Interviewer: Which surface of the target does this binder cover?

Designer: The target is the small subunit of molybdopterin converting factor from an unclassified Candidatus Kentron. The binder, a nanobody, covers parts of two helices, a strand and the adjoining loops, where charged and hydrophobic side chains mix. All structures and changes in binding here are predictions, not measurements.

Interviewer: The target sequence is: MKIILKLFANLGEYLPPNAERNTVEMEAPEGSTIAEIIERIGLPHESVKLVFVDGVHQWIDELHRRTIQPGETLAIWPPVAGG

The starting nanobody is: QVQLVESGGGLVQAGGSLRLSCAASGFTVSSRYMAWYRQAPGKEREWVAAIGSGEGGTRYADSVKGRFTISRDNAKNTVYLQMNSLKPEDTAVYYCNVVLPPPGRGLVDYWGQGTQVTVSA

Predicted complex (target, then binder):
Amino acid sequence: MKIILKLFANLGEYLPPNAERNTVEMEAPEGSTIAEIIERIGLPHESVKLVFVDGVHQWIDELHRRTIQPGETLAIWPPVAGG
Amino acid sequence: QVQLVESGGGLVQAGGSLRLSCAASGFTVSSRYMAWYRQAPGKEREWVAAIGSGEGGTRYADSVKGRFTISRDNAKNTVYLQMNSLKPEDTAVYYCNVVLPPPGRGLVDYWGQGTQVTVSA
């Protein structure tokens, strides 16, 4: 399935150089949870602070249960210390 | 340099078995989420199986659950797909897949060349 991934702040290093609006479209296994997508892209657990799916906030302790549907946008922000 | 090389495909009768191998270089398979996909002629590539990093679990598409098993051998840096009870609808080119964030390039999908599996009725 294809999903839309948005990576903000210093997570932009995971985006291709030509990424627009912090966004990349990616292939993911059907029925993937948010936690599975984070593992697939290799983001360290400590790099994930805020998570949204189609603009809806997701609690960190629920990421292993929330499946991503085709075409949904997964947005991730890292921890920001002082700025 | 990152490389994935699939092997083990071939012609087999329905009900038979094959084991596919994906030899990896340029990264360590045990540290990454890895997947098998397949593509039949005229169809979109579809996901088949996935294995998580370390002691991570396995997951399968409904169409292959109970028949296919993904595994890895960390010493050989290789991922396997054991395919049992093969059906003609399993006929496809099978691809190994990993996503890596190489420095300066961001996330990149890596695919092998594929290995053909043909299941005769």

Numbering is sequential along each chain, with no antibody scheme. Each mutant is compared with the best design so far, the reference. What does p.Gly52Tyr do?

Designer: Gly52, in CDR2, only grazes the target's Glu39. The mutant ranks far lower and has no reliable pose. There is probably too little room for a ring beside that helix.

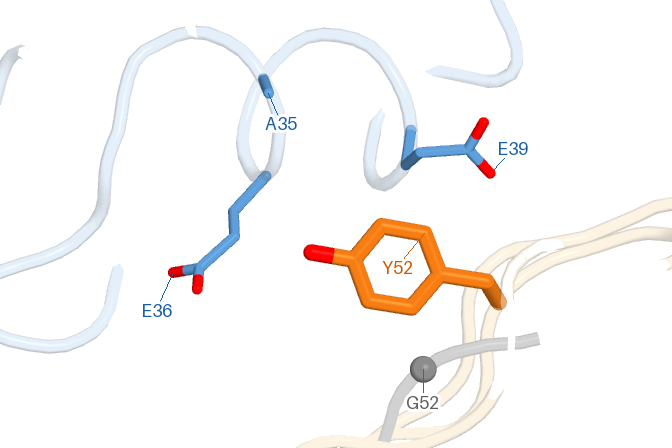
The edit p.Gly52Tyr near the target's Ala35, Glu36 and Glu39, with the old residue gray, the new one orange and target residues blue. The close-ups each come from a single predicted structure, whose polar contacts are dashed; the description keeps to bonds found in a majority of the models.

Interviewer: What about p.Tyr33His, in CDR1?

Designer: Tyr33 lies against the target's Pro29, Glu36, Glu39 and Arg40, and hydrogen-bonds to Glu36. The result is a large predicted loss. No dependable pose emerges; perhaps histidine keeps a rigid ring without the reach to make tyrosine's bond.

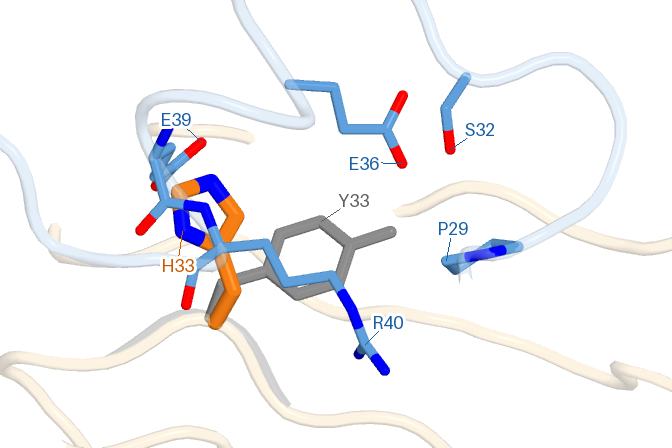
The edit p.Tyr33His, laid onto the earlier pose, with the target's Pro29, Glu36, Glu39 and Arg40.

Interviewer: And p.Val99Ile?

Designer: Val99, in CDR3, rests on the target's Arg40 and Ile41. Predicted affinity decreases sharply, and the binder's placement becomes uncertain. Isoleucine adds just one carbon, which suggests a snug site.

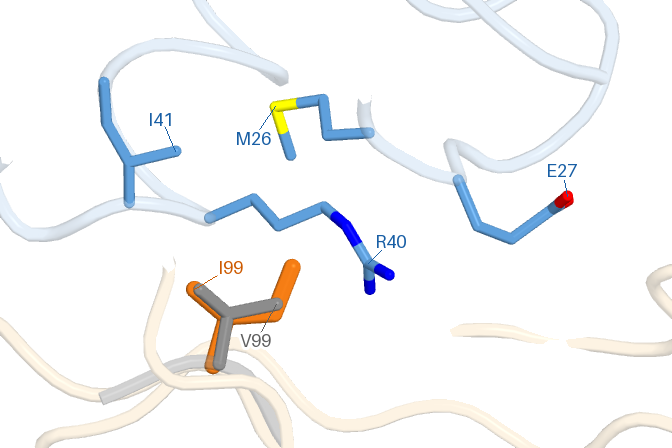
The edit p.Val99Ile, laid onto the earlier pose, with the target's Met26, Arg40 and Ile41.

Interviewer: How does p.Tyr33Gln fare?

Designer: It gives up the same tyrosine, with its packing and its bond to the target's Glu36. This mutant ranks higher and becomes the reference. Gln33 lies along the target's Arg40 and hydrogen-bonds to it. Elsewhere, the binder's Arg32 and Tyr37 gain bonds to the target backbone at Ile41 and Ala28 respectively, and Val99 reaches the target's Met26, while Arg59 leaves the target's Gly31. A flexible, neutral amide seems to suit the arginine and let neighbouring residues settle in.

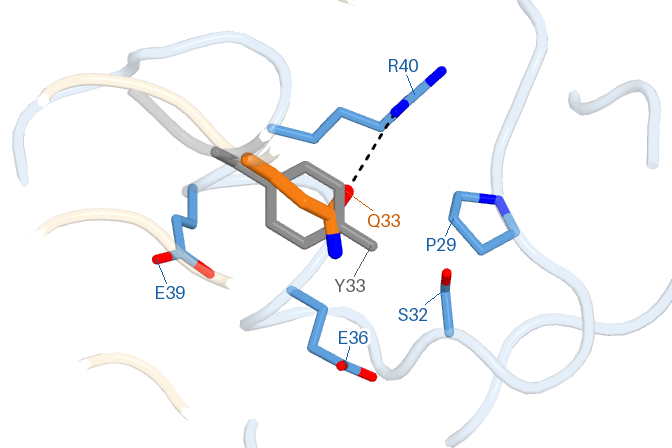
The edit p.Tyr33Gln with the target's Pro29, Glu36, Glu39 and Arg40.

Interviewer: What happens with p.Gly106Gln?

Designer: Gly106, in CDR3, skims the target from Glu13 to Pro16. The edit is predicted to be very harmful. Gln106 does meet the target's Pro16, and Arg59 gains a bond to the target's Ser32, but Arg32 loses its bond and Val99 leaves the target's Met26. The loop may need glycine's small size or backbone freedom to sit properly.

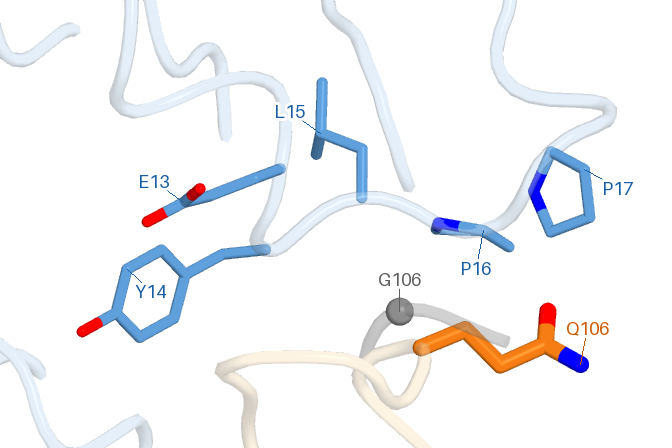
The edit p.Gly106Gln beside the target's Glu13 to Pro17.

Interviewer: And next door, p.Leu107Asn?

Designer: Leu107 nestles against the target's Tyr14 and Ile41, and makes a backbone-to-backbone hydrogen bond with Tyr14. The mutant is far inferior by the score, with no trustworthy pose. Asparagine is similar in size but polar, and covering it with a hydrophobic patch probably costs bonds to water without replacing them.

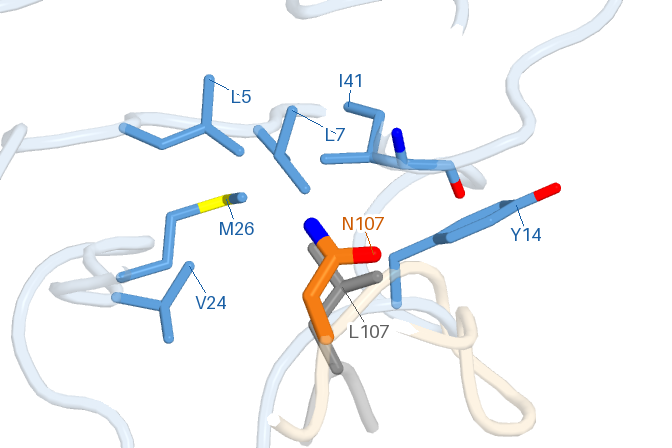
The edit p.Leu107Asn, laid onto the earlier pose, with the target's Tyr14, Met26 and Ile41.

Interviewer: What about p.Leu107Phe?

Designer: A ring replaces the leucine on the target's Tyr14 and Ile41. That brings a predicted loss. Phe107 keeps the backbone bond and touches the target's Leu5, Pro16, Met26 and Ile41, and the binder's Ala50 and Arg59 gain contacts too. However, Arg32 and Tyr37 lose their bonds to the target backbone, and Gln33 no longer lies along the target's Arg40. The larger side chain seems to fit only by shifting the binder.

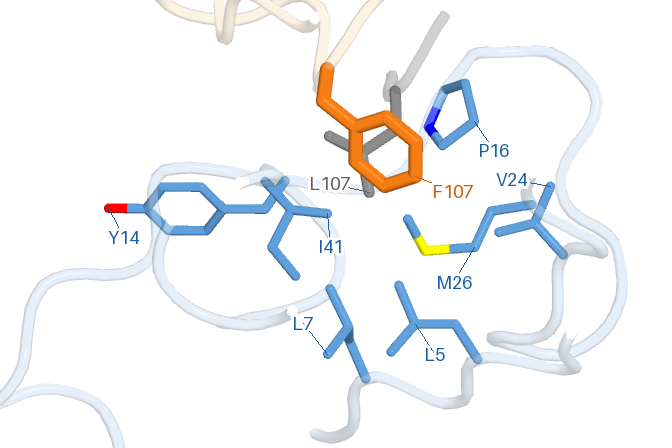
The edit p.Leu107Phe with the target's Leu5, Tyr14, Pro16, Met26 and Ile41.

Interviewer: And p.Leu107Glu?

Designer: This puts a charge where leucine meets the target's Tyr14 and Ile41. It ranks much lower, and the complex cannot be modelled with confidence. A carboxylate is likely costly to bury among hydrophobic residues.

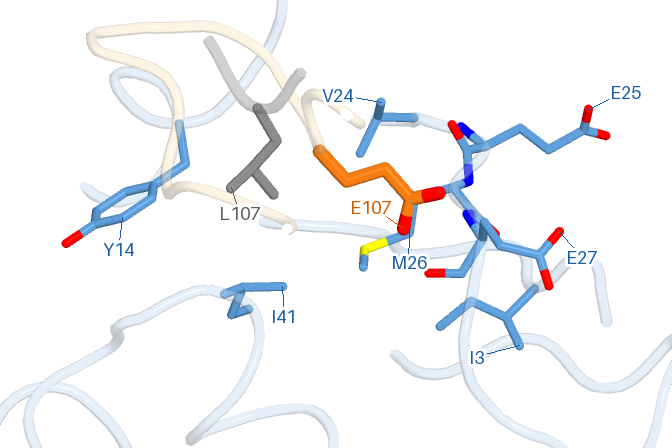
The edit p.Leu107Glu, laid onto the earlier pose, with the target's Tyr14, Met26, Glu27 and Ile41.

Interviewer: Further along CDR3, what does p.Asp109Tyr do?

Designer: In the reference, Asp109 forms a salt bridge with the target's Arg40, touches Glu27 and bonds to that residue's backbone. The predicted loss is large, and no firm pose remains. Tyrosine removes the charge and adds bulk; either could be responsible.

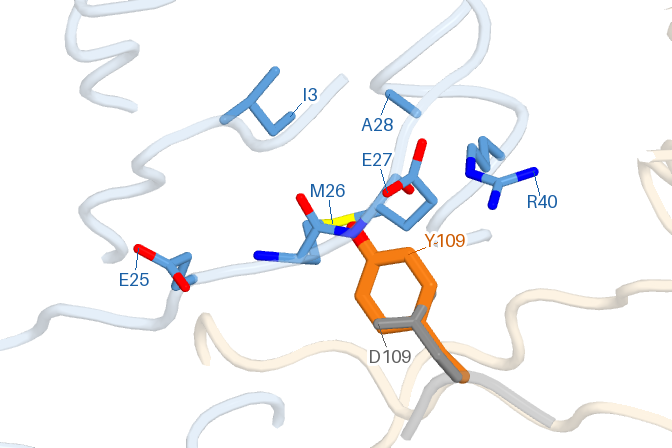
The edit p.Asp109Tyr, laid onto the earlier pose, with the target's Met26, Glu27 and Arg40.

Interviewer: How about p.Arg32His, in CDR1?

Designer: Arg32 hydrogen-bonds to the backbone of the target's Ile41. Predicted affinity decreases steeply, leaving the pose in doubt. Histidine is shorter and mostly neutral, so it may serve the end of that helix poorly, though one lost bond need not explain so much.

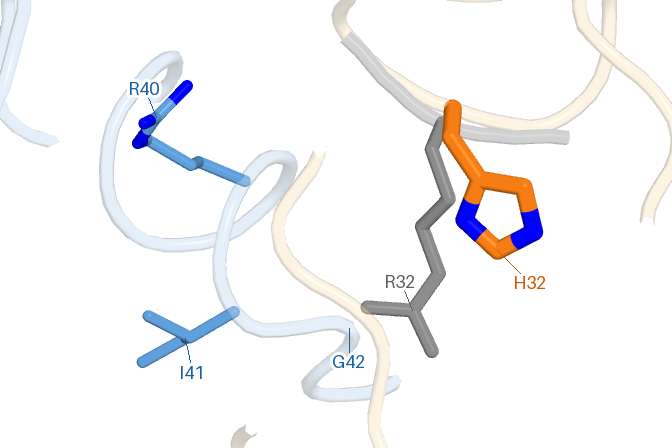
The edit p.Arg32His with the target's Arg40, Ile41 and Gly42.

Interviewer: What comes of p.Gln33Phe?

Designer: Gln33 touches and bonds to the target's Arg40. By the score, the mutant is greatly inferior, and it has no convincing pose. Phenylalanine can make neither glutamine's hydrogen bond nor the original tyrosine's, which suggests that this position needs a well-placed polar group.

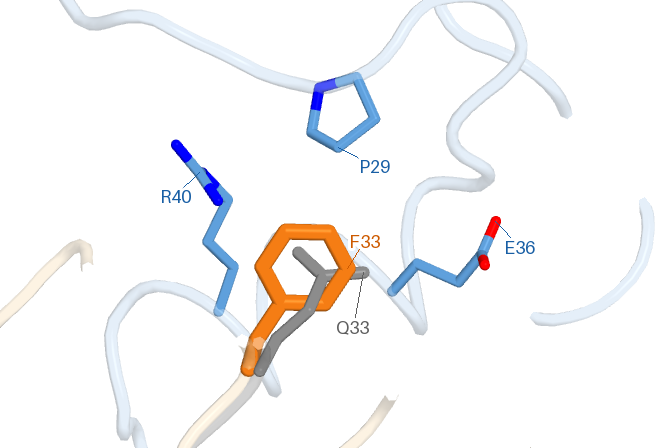
The edit p.Gln33Phe, laid onto the earlier pose, with the target's Pro29, Glu36 and Arg40.

Interviewer: And p.Ser53Asp, in CDR2?

Designer: Ser53 hydrogen-bonds to the target's Glu39 through both backbone and side chain. The mutant ranks lower. Asp53 keeps the backbone bond and touches Glu39, but the hydroxyl's bond is gone and two negative charges now sit together, which probably accounts for the drop. Arg59 also stops resting against the target's Glu36.

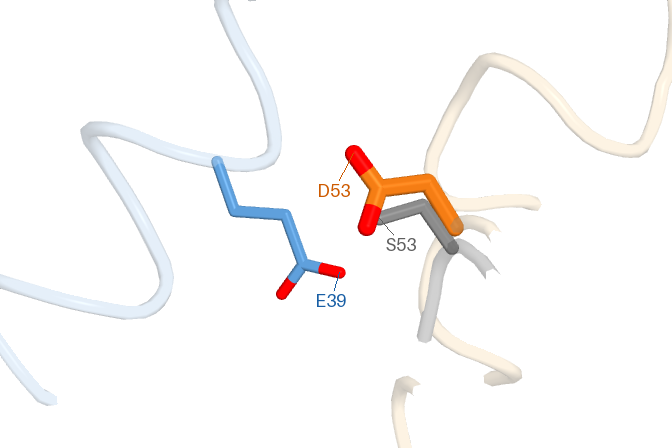
The edit p.Ser53Asp with the target's Glu39.

Interviewer: What about p.Gln33Glu?

Designer: It keeps the shape of the glutamine that bonds to the target's Arg40, but adds a charge. This is predicted to be strongly harmful, and the pose is unresolved. A salt bridge might look attractive, but the target's Glu36 and Glu39 are nearby and Asp109 already pairs with that arginine. Another acid probably crowds the area with negative charge.

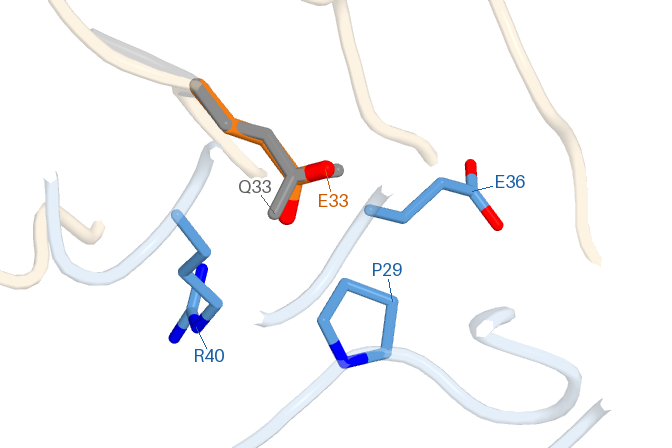
The edit p.Gln33Glu, laid onto the earlier pose, with the target's Pro29, Glu36 and Arg40.

Interviewer: How does p.Leu107Trp do?

Designer: The largest side chain takes over leucine's place against the target's Tyr14 and Ile41. It gives a heavy predicted loss, with no reliable placement of the binder. As phenylalanine suggests, the patch seems to limit size as well as polarity.

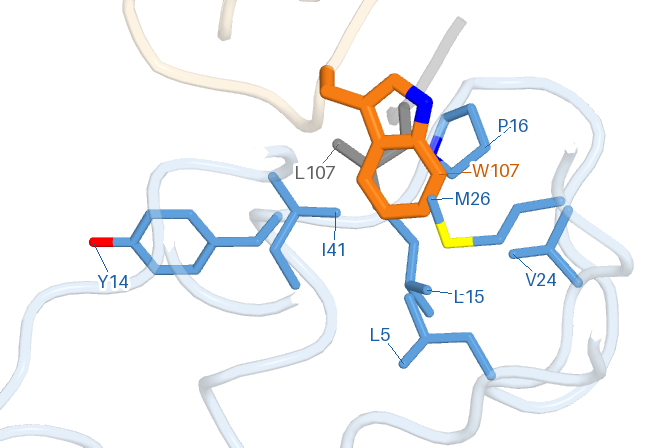
The edit p.Leu107Trp with the target's Tyr14, Pro16, Met26 and Ile41.

Interviewer: And p.Gly104Trp?

Designer: Gly104, in CDR3, just brushes the target's Pro17. The mutant ranks far below the reference. Trp104 finds no lasting partner on the target. The binder's Pro102 gains contact with the target's Glu13 and Tyr14, while Arg32 loses its bond and Val99 leaves the target's Met26. I infer that the loop rearranges, with nothing gained from the ring itself.

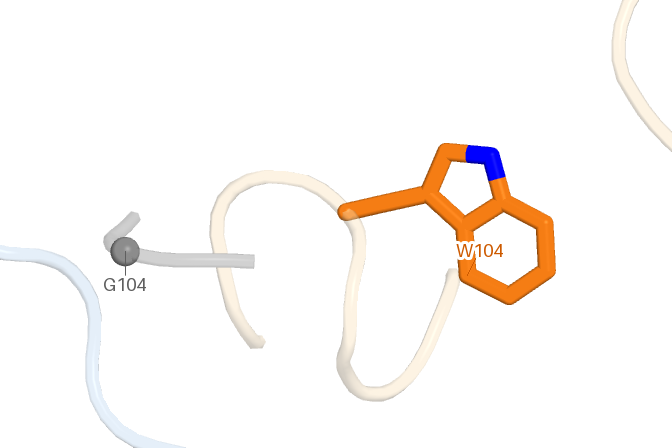
The edit p.Gly104Trp, with the old binder laid onto the new pose and no target residue close enough to draw.

Interviewer: What is the effect of p.Arg59Leu?

Designer: Arg59, in CDR2, lies against the target's Glu36, forms a salt bridge with it and bonds to the backbone of Glu30. Predicted affinity decreases greatly, and no secure pose is found. Leucine can make neither polar interaction, so it probably leaves this acidic edge without a partner.

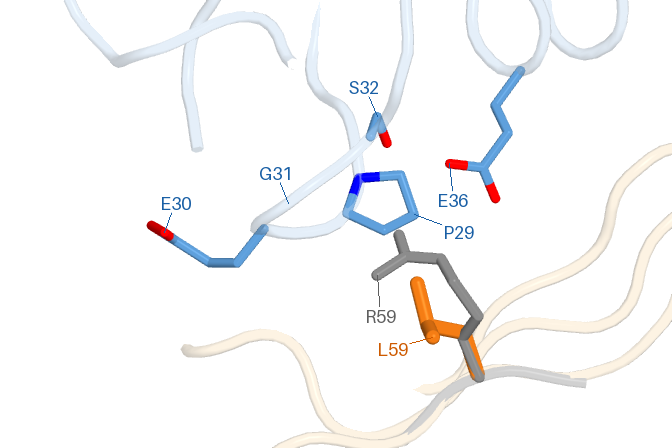
The edit p.Arg59Leu, laid onto the earlier pose, with the target's Glu30, Ser32 and Glu36.

Interviewer: What about p.Pro101Lys?

Designer: Pro101, in CDR3, sits against the target's Tyr14. The edit brings a predicted gain, and this mutant is the new reference. Lys101 keeps the Tyr14 contact and adds a salt bridge to the target's Glu13. Its hydrocarbon stem can lie on the ring while its charged tip reaches the acid. That apparently outweighs the bonds that Arg32 and Asp109 lose to the target backbone.

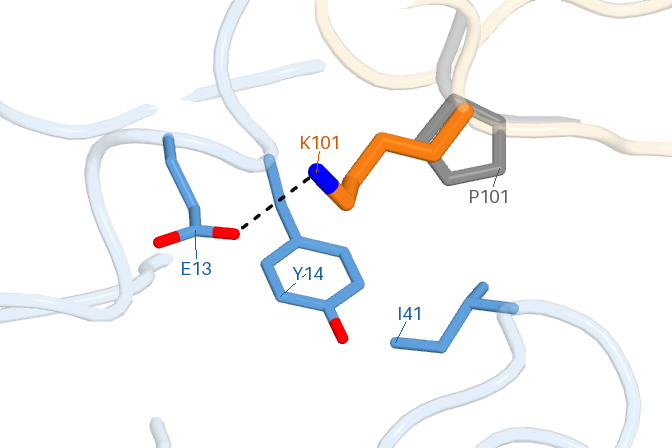
The edit p.Pro101Lys with the target's Glu13, Tyr14 and Ile41.

Interviewer: With that lysine present, what does p.Leu107Trp do?

Designer: Leu107 still lies on the target's Tyr14 and Ile41, with its backbone bond to Tyr14. The mutant is far inferior by the score. This time there is a pose: Trp107 keeps that bond, adds another to Tyr14's backbone, and spreads over the target's Tyr14, Leu15, Pro16, Met26 and Ile41. Arg59 regains the target's Gly31. Yet Lys101 loses its salt bridge and Gln33 its packing on the target's Arg40. The bulky ring seems to make its own contacts at the expense of others.

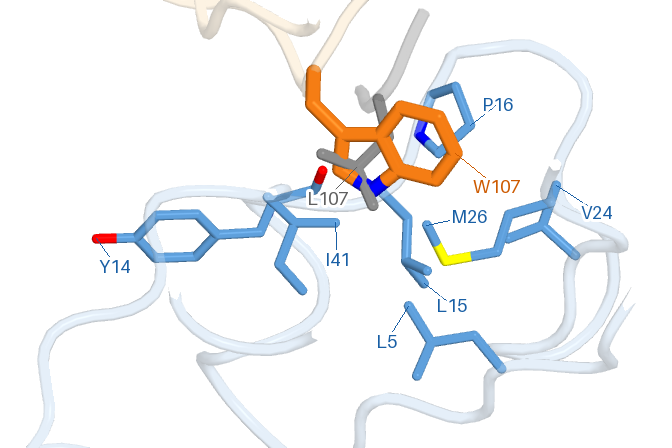
The edit p.Leu107Trp in the Lys101 design, with the target's Tyr14, Leu15, Pro16, Met26 and Ile41.

Interviewer: Which design comes out best overall?

Designer: The one carrying p.Tyr33Gln + p.Pro101Lys. It ranks far higher than the start, and its interface is predicted with confidence. Its sequence is: QVQLVESGGGLVQAGGSLRLSCAASGFTVSSRQMAWYRQAPGKEREWVAAIGSGEGGTRYADSVKGRFTISRDNAKNTVYLQMNSLKPEDTAVYYCNVVLKPPGRGLVDYWGQGTQVTVSA

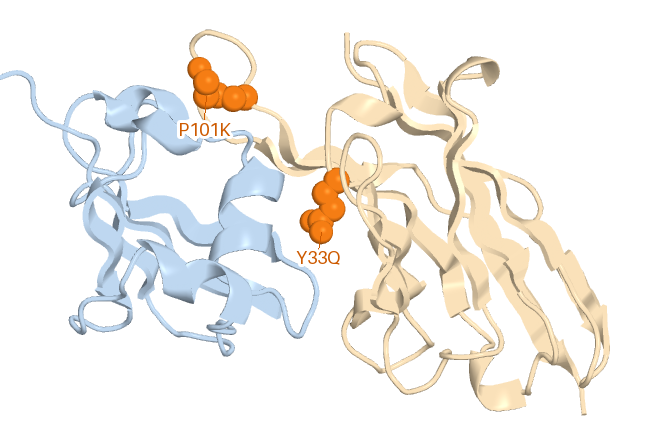
The whole final complex, with the target pale blue, the binder pale orange and the changed side chains, Gln33 and Lys101, as orange spheres.

Interviewer: So what does this target want from a binder?

Designer: The predictions favor neutral hydrogen-bonding side chains around the target's Arg40, supplied by Gln33 and Asn97. They favor positive charges facing its acids, Lys101 for Glu13 and Arg59 for Glu36, and a small hydroxyl, Ser53, for Glu39. The hydrophobic patch suits modest aliphatic residues: Leu107 on the target's Tyr14 and Ile41, and Val99 on its Met26 and the stem of Arg40. The framework aromatics Tyr37, Trp47 and Trp111 cover the target from Glu27 to Glu30, though no mutant tests them.

The predictions also favor keeping the binder's Arg32 and Asp109, and its glycines at 52, 104 and 106. They disfavor acids at binder positions 33 and 53, histidine or phenylalanine at 33, polar residues at 107, and extra bulk at 99 or 107, even when a larger side chain touches more of the target.